How do you get a small protein to settle on a surface that is part oil and part salt? The site considered here mixes helices and loops, with aromatic rings and prolines lying among arginines and acidic side chains. A binder has to cover some of that surface without stranding charges away from water.

The target is the Rho-GAP domain of Rho GTPase-activating protein 190 from Drosophila melanogaster: AQFGKLMITSEQGEIPIFLNKCVEFIEKEGLDSEGIYRVPGSRAHVDMLFQRFEEDTNTEIDALDIPVNAVATALKDFFSKRLPPLFSKDIIKELEEIAGSRGVGNSKLNVEVKTDRSCRLIALKSLLQKLPPINFAILKYIFQHFVHVSDNSKLNSMDSKNLAICWWPTLIPIDFTDMGHFEQLRPYLEDIVQTMIDQFPYLF

The binder is a 116-residue nanobody, which begins as: QVQLVESGGGLVQPRGSLRLSCAASGFVSAIDFVSWYRQAPGKEREMVSTIWLARGSTNYSDSVKGRFTISRDNAKNTVYLHMNSLKPEDTAVYYCNAYYLDKQPWGQGTQVTVSS

A model of the two together, with the target as the first chain:
């Protein structure tokens, strides 16, 4: 019943079977799909995919004859609903500090740090190395896929910026009680996800 | 695109209760979270509560913690704000807002008045 925790061994390490099957399908059938991950699939198809996979974890997505956008939507739902958060509360705080270097840049790191992308990149690499190995493998696997999607952006319109806009809330859901804090952080959270795609070889 | 329609506002006595609804239509499966905001006359708009639709996690401003509850009904694509123990200070126009890709559509607002 908790198929989100069923794993297989990949080149990136152990990853969930559902993640692997969705990504392989999209790599095969969806890299040229306009607006992949931005255009939502129907809830009926998404629910059917989850139901079939719950019944049989060896389900072949090809055999279900569902649109690629439904598989993409199901994958986002998997990260949000079925997979434990990849970032712990402490790590999300560190991401917020990296993201809000201008607004959170600590008194000792003052003005020069808040605009320095190199410092943010180094901090991000260090933060990713703190992840549990399984979480790191999952991130590496999905971000390698995002690199492939963005490499096809001339066909699908989904460059690294667009992917980051679509995926940051799924990957880094922050707590906020203040619209000003949220609006200050949002562009930096988008930048963090975009950086993980654009600097994939350095960060992973 | 996503459209949001609020309803359920009205006049209520102190310590009373009210339920606001925010009905979403359009590309609702793409909404990441829905927030309630409020704006009293002469004051800046402030966030009241947020619900992340996929996870169901919620947060609240300090001024409403323990009195208000945000919830959702996925079958109706509707988010609710259950307001209990209402105070005159809760008098405001209440707006819902969705985070939808790179956009943040707003509803038109619903008036809540708590008479002293």
């Amino acid at each position: 019943a908790q198929f989100g925790k069923l794993m297989i061994t990949s080149e990136q390490g152990e990853i969930p079977i559902f993640l692997n099957k969705c990504v392989e399908f999209i790599e095969k059938e969806g890299l040229d799909s306009e607006g992949i991950y931005r255009v939502p699939g129907s809830r009926a198809h998404v629910d059917m995919l989850f139901q079939r996979f719950e019944e049989d974890t060896n389900t072949e997505i090809d055999a279900l004859d569902i649109p690629v956008n439904a598989v993409a939507t199901a994958l986002k739902d998997f990260f949000s609903k079925r997979l434990p958060p990849l970032f712990s509360k402490d790590i999300i705080k560190e991401l917020e500090e990296i993201a809000g270097s201008r607004g959170v840049g600590n008194s000792k790191l003052n003005v020069e740090v808040k605009t320095d992308r190199s410092c943010r990149l180094i901090a991000l690499k260090s933060l990713l190395q703190k992840l549990p190995p399984i979480n790191f493998a999952i991130l590496k696997y999905i971000f390698q896929h995002f690199v492939h999607v963005s490499d096809n952006s001339k066909l699908n319109s989904m460059d690294s910026k667009n992917l980051a806009i679509c995926w940051w809330p799924t990957l880094i859901p922050i707590d906020f009680t203040d619209m000003g804090h949220f609006e200050q952080l949002r562009p930096y959270l988008e930048d963090i996800v975009q950086t993980m795609i654009d600097q994939f070889p350095y960060l992973f | 695109q996503v459209q949001l329609v609020e309803s359920g506002g009205g006049l209520v006595q102190p310590r009373g209760s009210l339920r606001l609804s925010c009905a979403a239509s359009g590309f609702v499966s793409a909404i990441d979270f829905v927030s309630w905001y409020r704006q009293a006359p002469g004051k800046e708009r402030e966030m009241v509560s947020t619900i992340w639709l996929a996870r169901g996690s919620t947060n609240y401003s300090d001024s409403v913690k323990g009195r208000f509850t945000i919830s959702r009904d996925n079958a109706k694509n509707t988010v609710y704000l259950h307001m209990n123990s209402l105070k005159p200070e809760d008098t405001a126009v209440y707006y819902c807002n969705a985070y939808y890709l790179d956009k943040q559509p707003w509803g038109q607002g619903t008036q809540v008045t708590v008479s002293s």

All the structures and binding effects below come from computation, and none is an experimental measurement. Numbering runs sequentially along each chain, with no antibody scheme. Changes are always in the nanobody, and each mutant is built on and compared with the current lead. At first that is the starting design, which has no reliable modelled placement on the target.

Q: What does S29D+Y99F, in CDR1 and CDR3, do?

A: Predicted binding is improved, and a defined complex appears. D29 forms a salt bridge with the target's helical R43, while F99 lies against target W168, P169, F182 and R186. An acid suits the arginine, and a ring without a hydroxyl plausibly suits the largely nonpolar patch, but the two contributions cannot be separated. This mutant becomes the current lead.

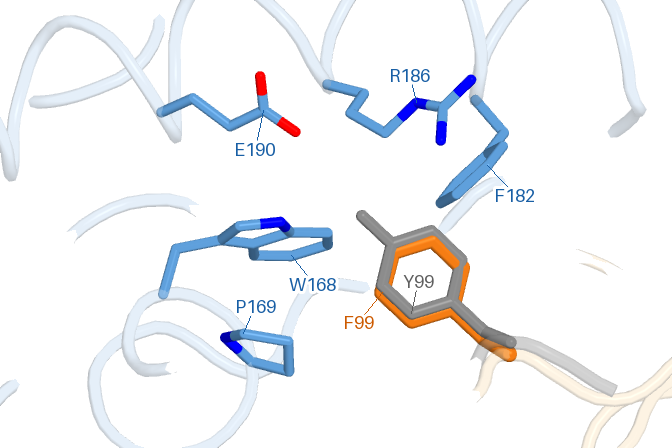
Y99F near target W168, P169, F182 and R186, with the old side chain gray, the new one orange and the target's residues blue. Only one of the repeated predictions is pictured each time, with dashes for its possible hydrogen bonds; the discussion ignores those that don't recur across predictions.

Q: How does W52V+A54W, in CDR2, fare?

A: Predicted affinity falls sharply, and the model can no longer place the nanobody with confidence. In the lead, W52 covers target P169, P173 and I174 and hydrogen bonds to the I174 backbone, while A54 sits against target S80 and K81. Valine offers neither the broad ring nor the hydrogen bond, and tryptophan may be too large for position 54. Either could be responsible.

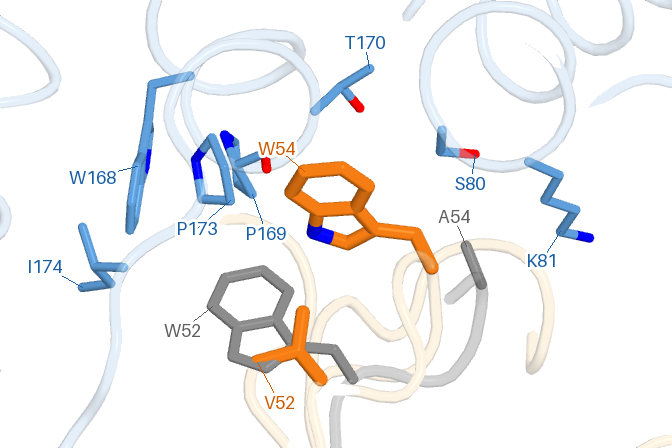
W52V+A54W, with target S80, K81, P169, P173 and I174.

Q: What about N59L, further along CDR2?

A: The calculation strongly disfavors it, finding no dependable binding mode. N59 hydrogen bonds to the backbone of target F176, in a loop. Leucine is similar in size but has no polar group, so the lost bond is a likely cost in this arrangement.

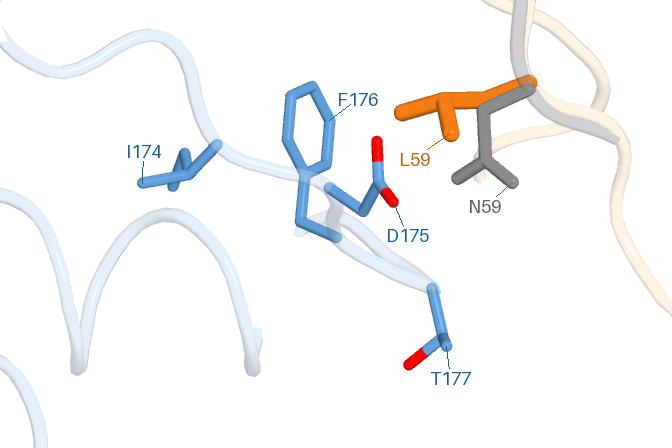
N59L overlaid on the lead's pose, beside target I174, D175, F176 and T177.

Q: And N59L+D102N, which includes a change in CDR3?

A: This mutant is expected to be a much weaker binder than the lead, again with no settled placement. Besides giving up the bond to target F176, it neutralizes D102, which rests against target I165. Removing that charge does not rescue L59.

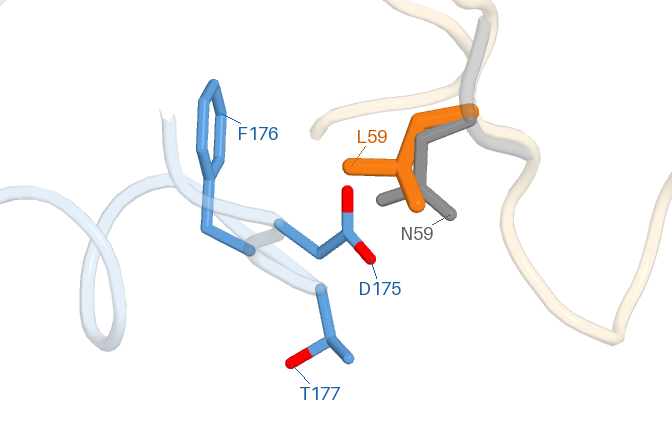
N59L from N59L+D102N, overlaid on the lead's pose near target D175, F176 and T177.

Q: What is the effect of V34M in CDR1?

A: The predicted effect is negative. Neither valine nor methionine makes a lasting contact with the target here, so the contacts do not explain it. The longer side chain might disturb the nanobody's own packing.

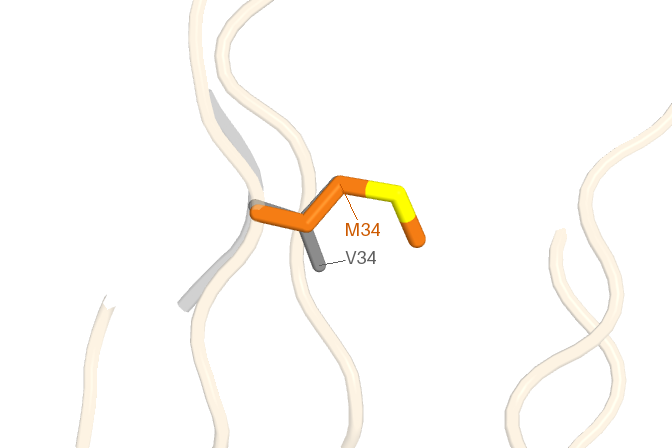
V34M, with no target residue close enough to be drawn.

Q: How does D32A+N59D, in CDR1 and CDR2, compare?

A: Predicted binding is greatly reduced, and the complex becomes uncertain. Alanine trims the side chain with which D32 meets target P169. Aspartate keeps the shape of N59 but cannot donate a hydrogen bond, and it brings negative charge near the target's D175. The damage could come from either change.

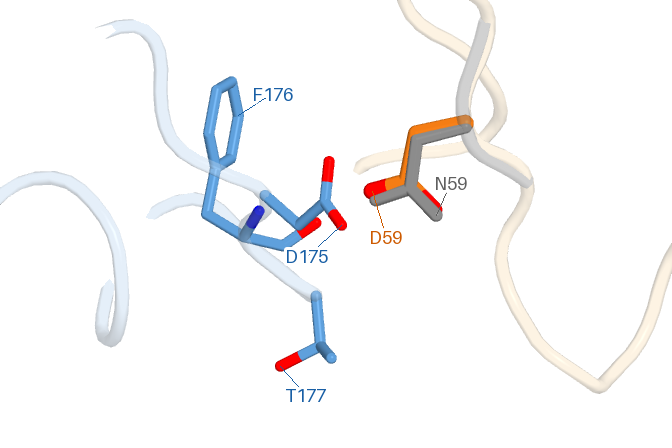
N59D from D32A+N59D, overlaid on the lead's pose near target D175, F176 and T177.

Q: What happens with N59L+L101G, in CDR2 and CDR3?

A: Predicted affinity rises substantially, and the nanobody shifts on the target. L59 trades the backbone hydrogen bond for packing against target F176, D178 and F182. Where L101 leaned on target R38, G101 only grazes target I165 and C166. In CDR1, F27 gains contact with target V39, and D29 and A30 with target P40. Meanwhile the nanobody's F33 and M47 leave target F176, and its Y37 leaves target M179.

N59L alone was strongly disfavored, so its value depends on its company. Perhaps removing the side chain at 101 lets the nanobody settle where leucine at 59 is useful, though L101G is not tested alone. Both changes pass into the current lead.

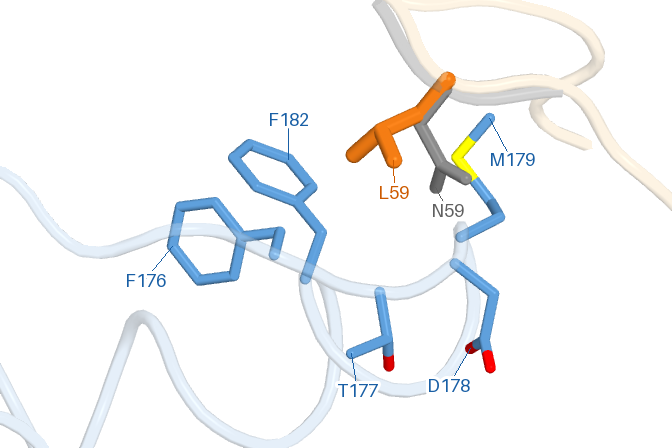
N59L from N59L+L101G, with the earlier binder laid onto the mutant's pose, near target F176, D178, M179 and F182.

Q: Where does W52Q, in CDR2, leave the design?

A: It is expected to be a weaker binder, although it keeps a defined position. W52 now spreads over target W168, P169, P173, I174 and F176. Glutamine retains the I174 contact and hydrogen bonds to the P169 backbone, which apparently does not repay the lost nonpolar cover.

The effects spread, too. The nanobody's R55 swaps a salt bridge with target D175 for a hydrogen bond to the target's T170 backbone. F33 and D102 pick up target P169 and I165, respectively, while F27 and D29 lose target V39 and P40.

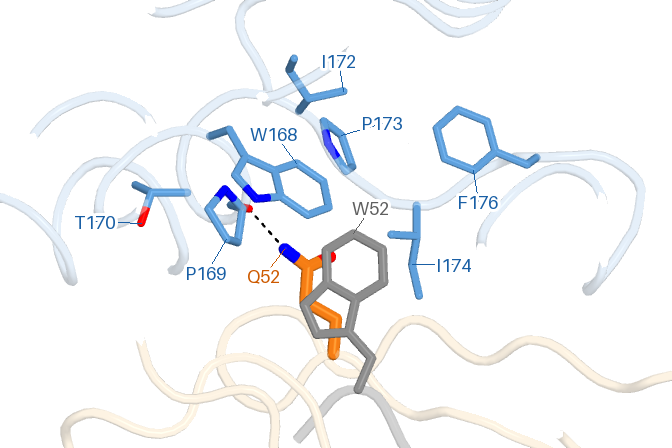
W52Q among target W168, P169, P173, I174 and F176.

Q: What comes of D29S+A30V in CDR1?

A: The predicted effect is strongly negative, leaving no trustworthy pose. D29 and A30 both touch target P40, and D29 pairs with target R43. Serine cannot make that salt bridge, and branched valine may crowd the proline. The result fits a role for the acid without isolating it.

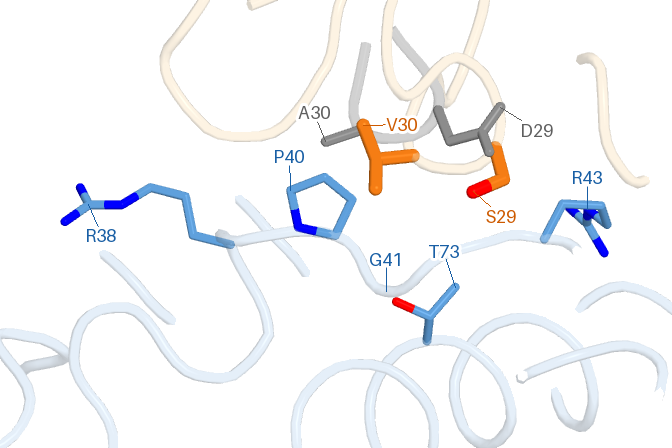
D29S+A30V near target R38, P40, G41 and R43.

Q: How does the calculation treat F27Q+G101K, in CDR1 and CDR3?

A: It disfavors the pair heavily and settles on no clear complex. Glutamine replaces a ring that covers target V39 and P40. Lysine puts a long, positive side chain where glycine just brushes target I165 and C166, near the target's R38 and K76. Lost packing, crowding and charge repulsion are all possible causes.

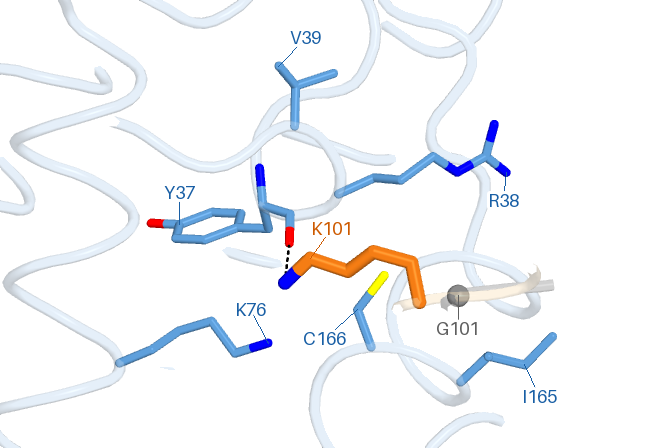
G101K from F27Q+G101K, near target R38, K76, I165 and C166.

Q: What does W52L do in CDR2?

A: Predicted affinity falls steeply, and the placement becomes unreliable. Leucine is nonpolar, but probably cannot span the target surface from W168 and P169 to F176 as tryptophan does. Even glutamine fared better, perhaps thanks to its backbone hydrogen bond. Hydrophobicity alone does not seem to be enough here.

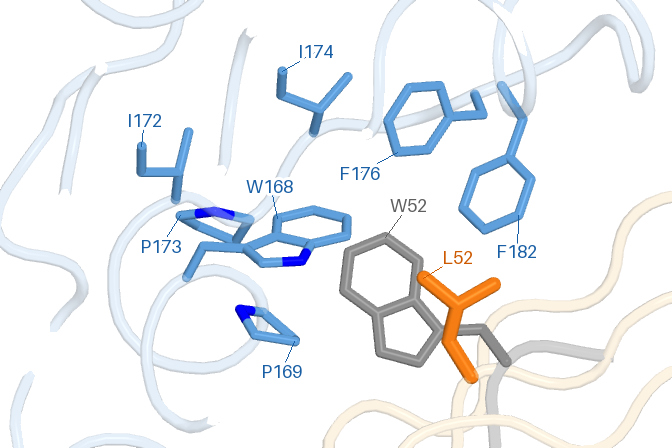
W52L among target W168, P169, P173, I174 and F176.

Q: What about F33I+T50R, in CDR1 and CDR2?

A: Predicted binding is severely reduced, with no convincing docked arrangement. In the lead, F33 meets target W168 and F182, and T50 also touches F182. This mutant removes a ring and brings a bulky charge to the same aromatic patch, and either might spoil the fit.

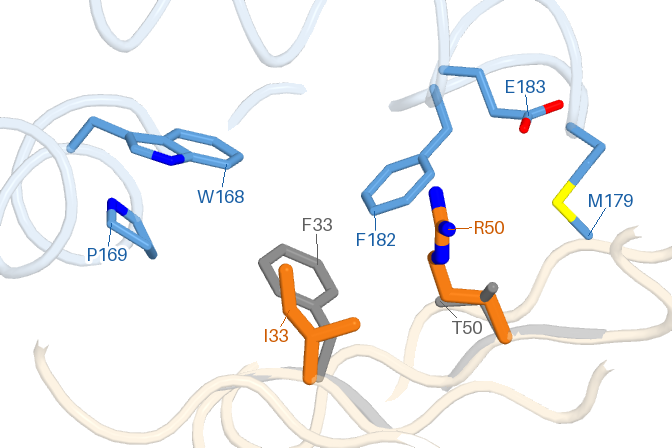
F33I+T50R overlaid on the lead's pose, near target W168, P169, M179 and F182.

Q: How does L59F, in CDR2, turn out?

A: It is disfavored by the calculation. Phenylalanine keeps leucine's contacts with target F176, D178 and F182 and also reaches M179, so the contacts give no obvious reason. The rigid ring may fit less comfortably, a reminder that touching more of the target need not help.

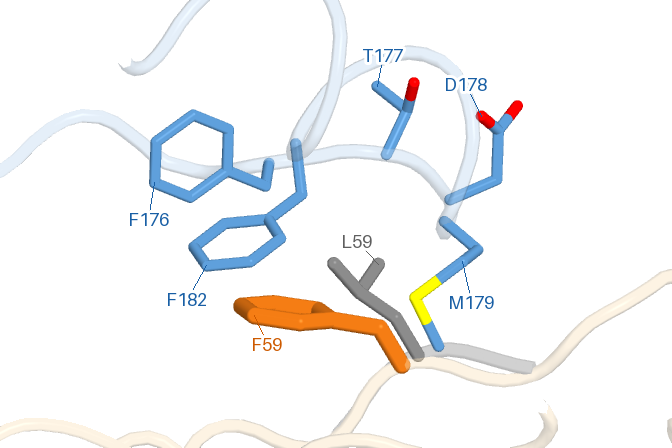
L59F beside target F176, D178, M179 and F182.

Q: What is the result of F33Y in CDR1?

A: The mutant is expected to be a far weaker binder, and the model loses confidence in where it sits. Tyrosine adds only a hydroxyl to the ring lying against target W168 and F182. That suggests a snug, nonpolar spot with no room or hydrogen-bond partner for the oxygen.

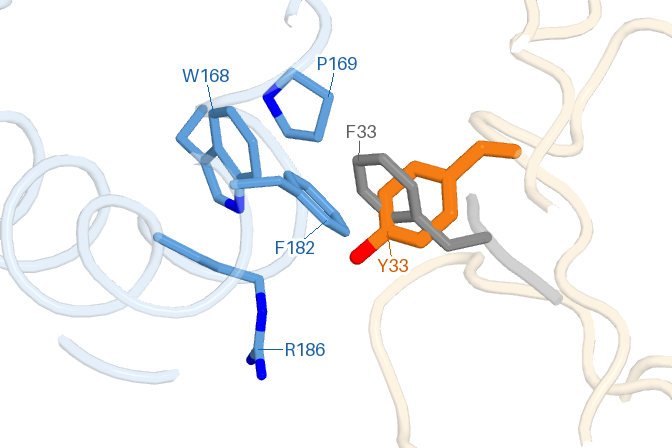
F33Y near target W168, P169, F182 and R186.

Q: And T50L, in CDR2?

A: Predicted binding is improved. Both threonine and leucine contact target F182, on a helix, but leucine presents a larger, wholly nonpolar surface, which probably suits the ring better. The framework residue M47 gives up its own contact with target F182. The change is kept.

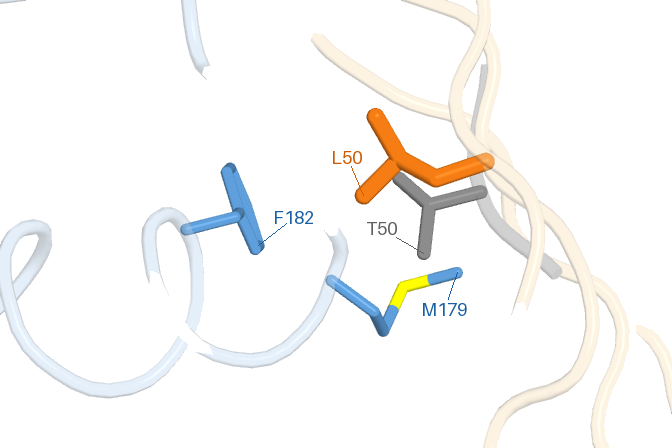
T50L beside target M179 and F182.

The best design overall carries S29D+T50L+N59L+Y99F+L101G. It has a confidently modelled interface and is expected to be a much stronger binder than the start.

Its sequence is: QVQLVESGGGLVQPRGSLRLSCAASGFVDAIDFVSWYRQAPGKEREMVSLIWLARGSTLYSDSVKGRFTISRDNAKNTVYLHMNSLKPEDTAVYYCNAFYGDKQPWGQGTQVTVSS

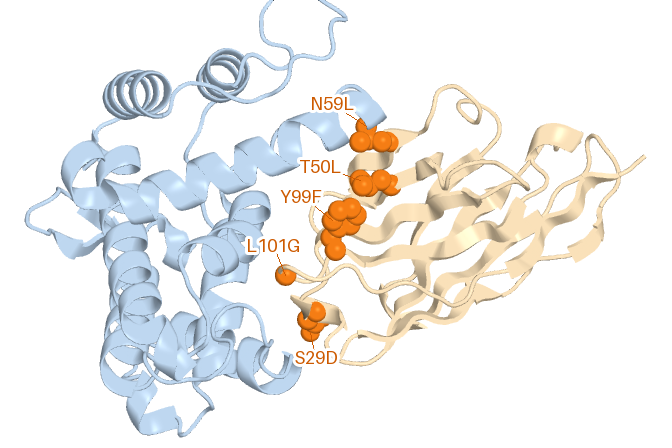
The whole final complex, with the target pale blue, the nanobody pale orange and side chains that differ from the start as orange spheres.

So what does this target want? The predictions favor close nonpolar cover of its F182, supplied by the nanobody's F33, L50, L59 and F99, with M47 nearby on target M179 and E183. They favor phenylalanine over tyrosine at 33, leucine over threonine at 50, and tryptophan at 52 to stretch across target P169, P173, I174 and F176. Leucine is preferred at 59, but only in the designs with glycine at 101.

Around this core, the favored design pairs D29 with target R43 and R55 with target D175. F27 and A30 lie on the target's V39–P40 loop, D32 on its P169 and Y100 on its R38, although none of these positions is tested alone.

The predictions argue against shrinking W52, adding a hydroxyl at 33, enlarging L59 to phenylalanine, or lengthening V34 to methionine. More tentatively, since the evidence comes from paired changes, they advise against losing the acid at 29 or placing long, positive side chains at 50 and 101.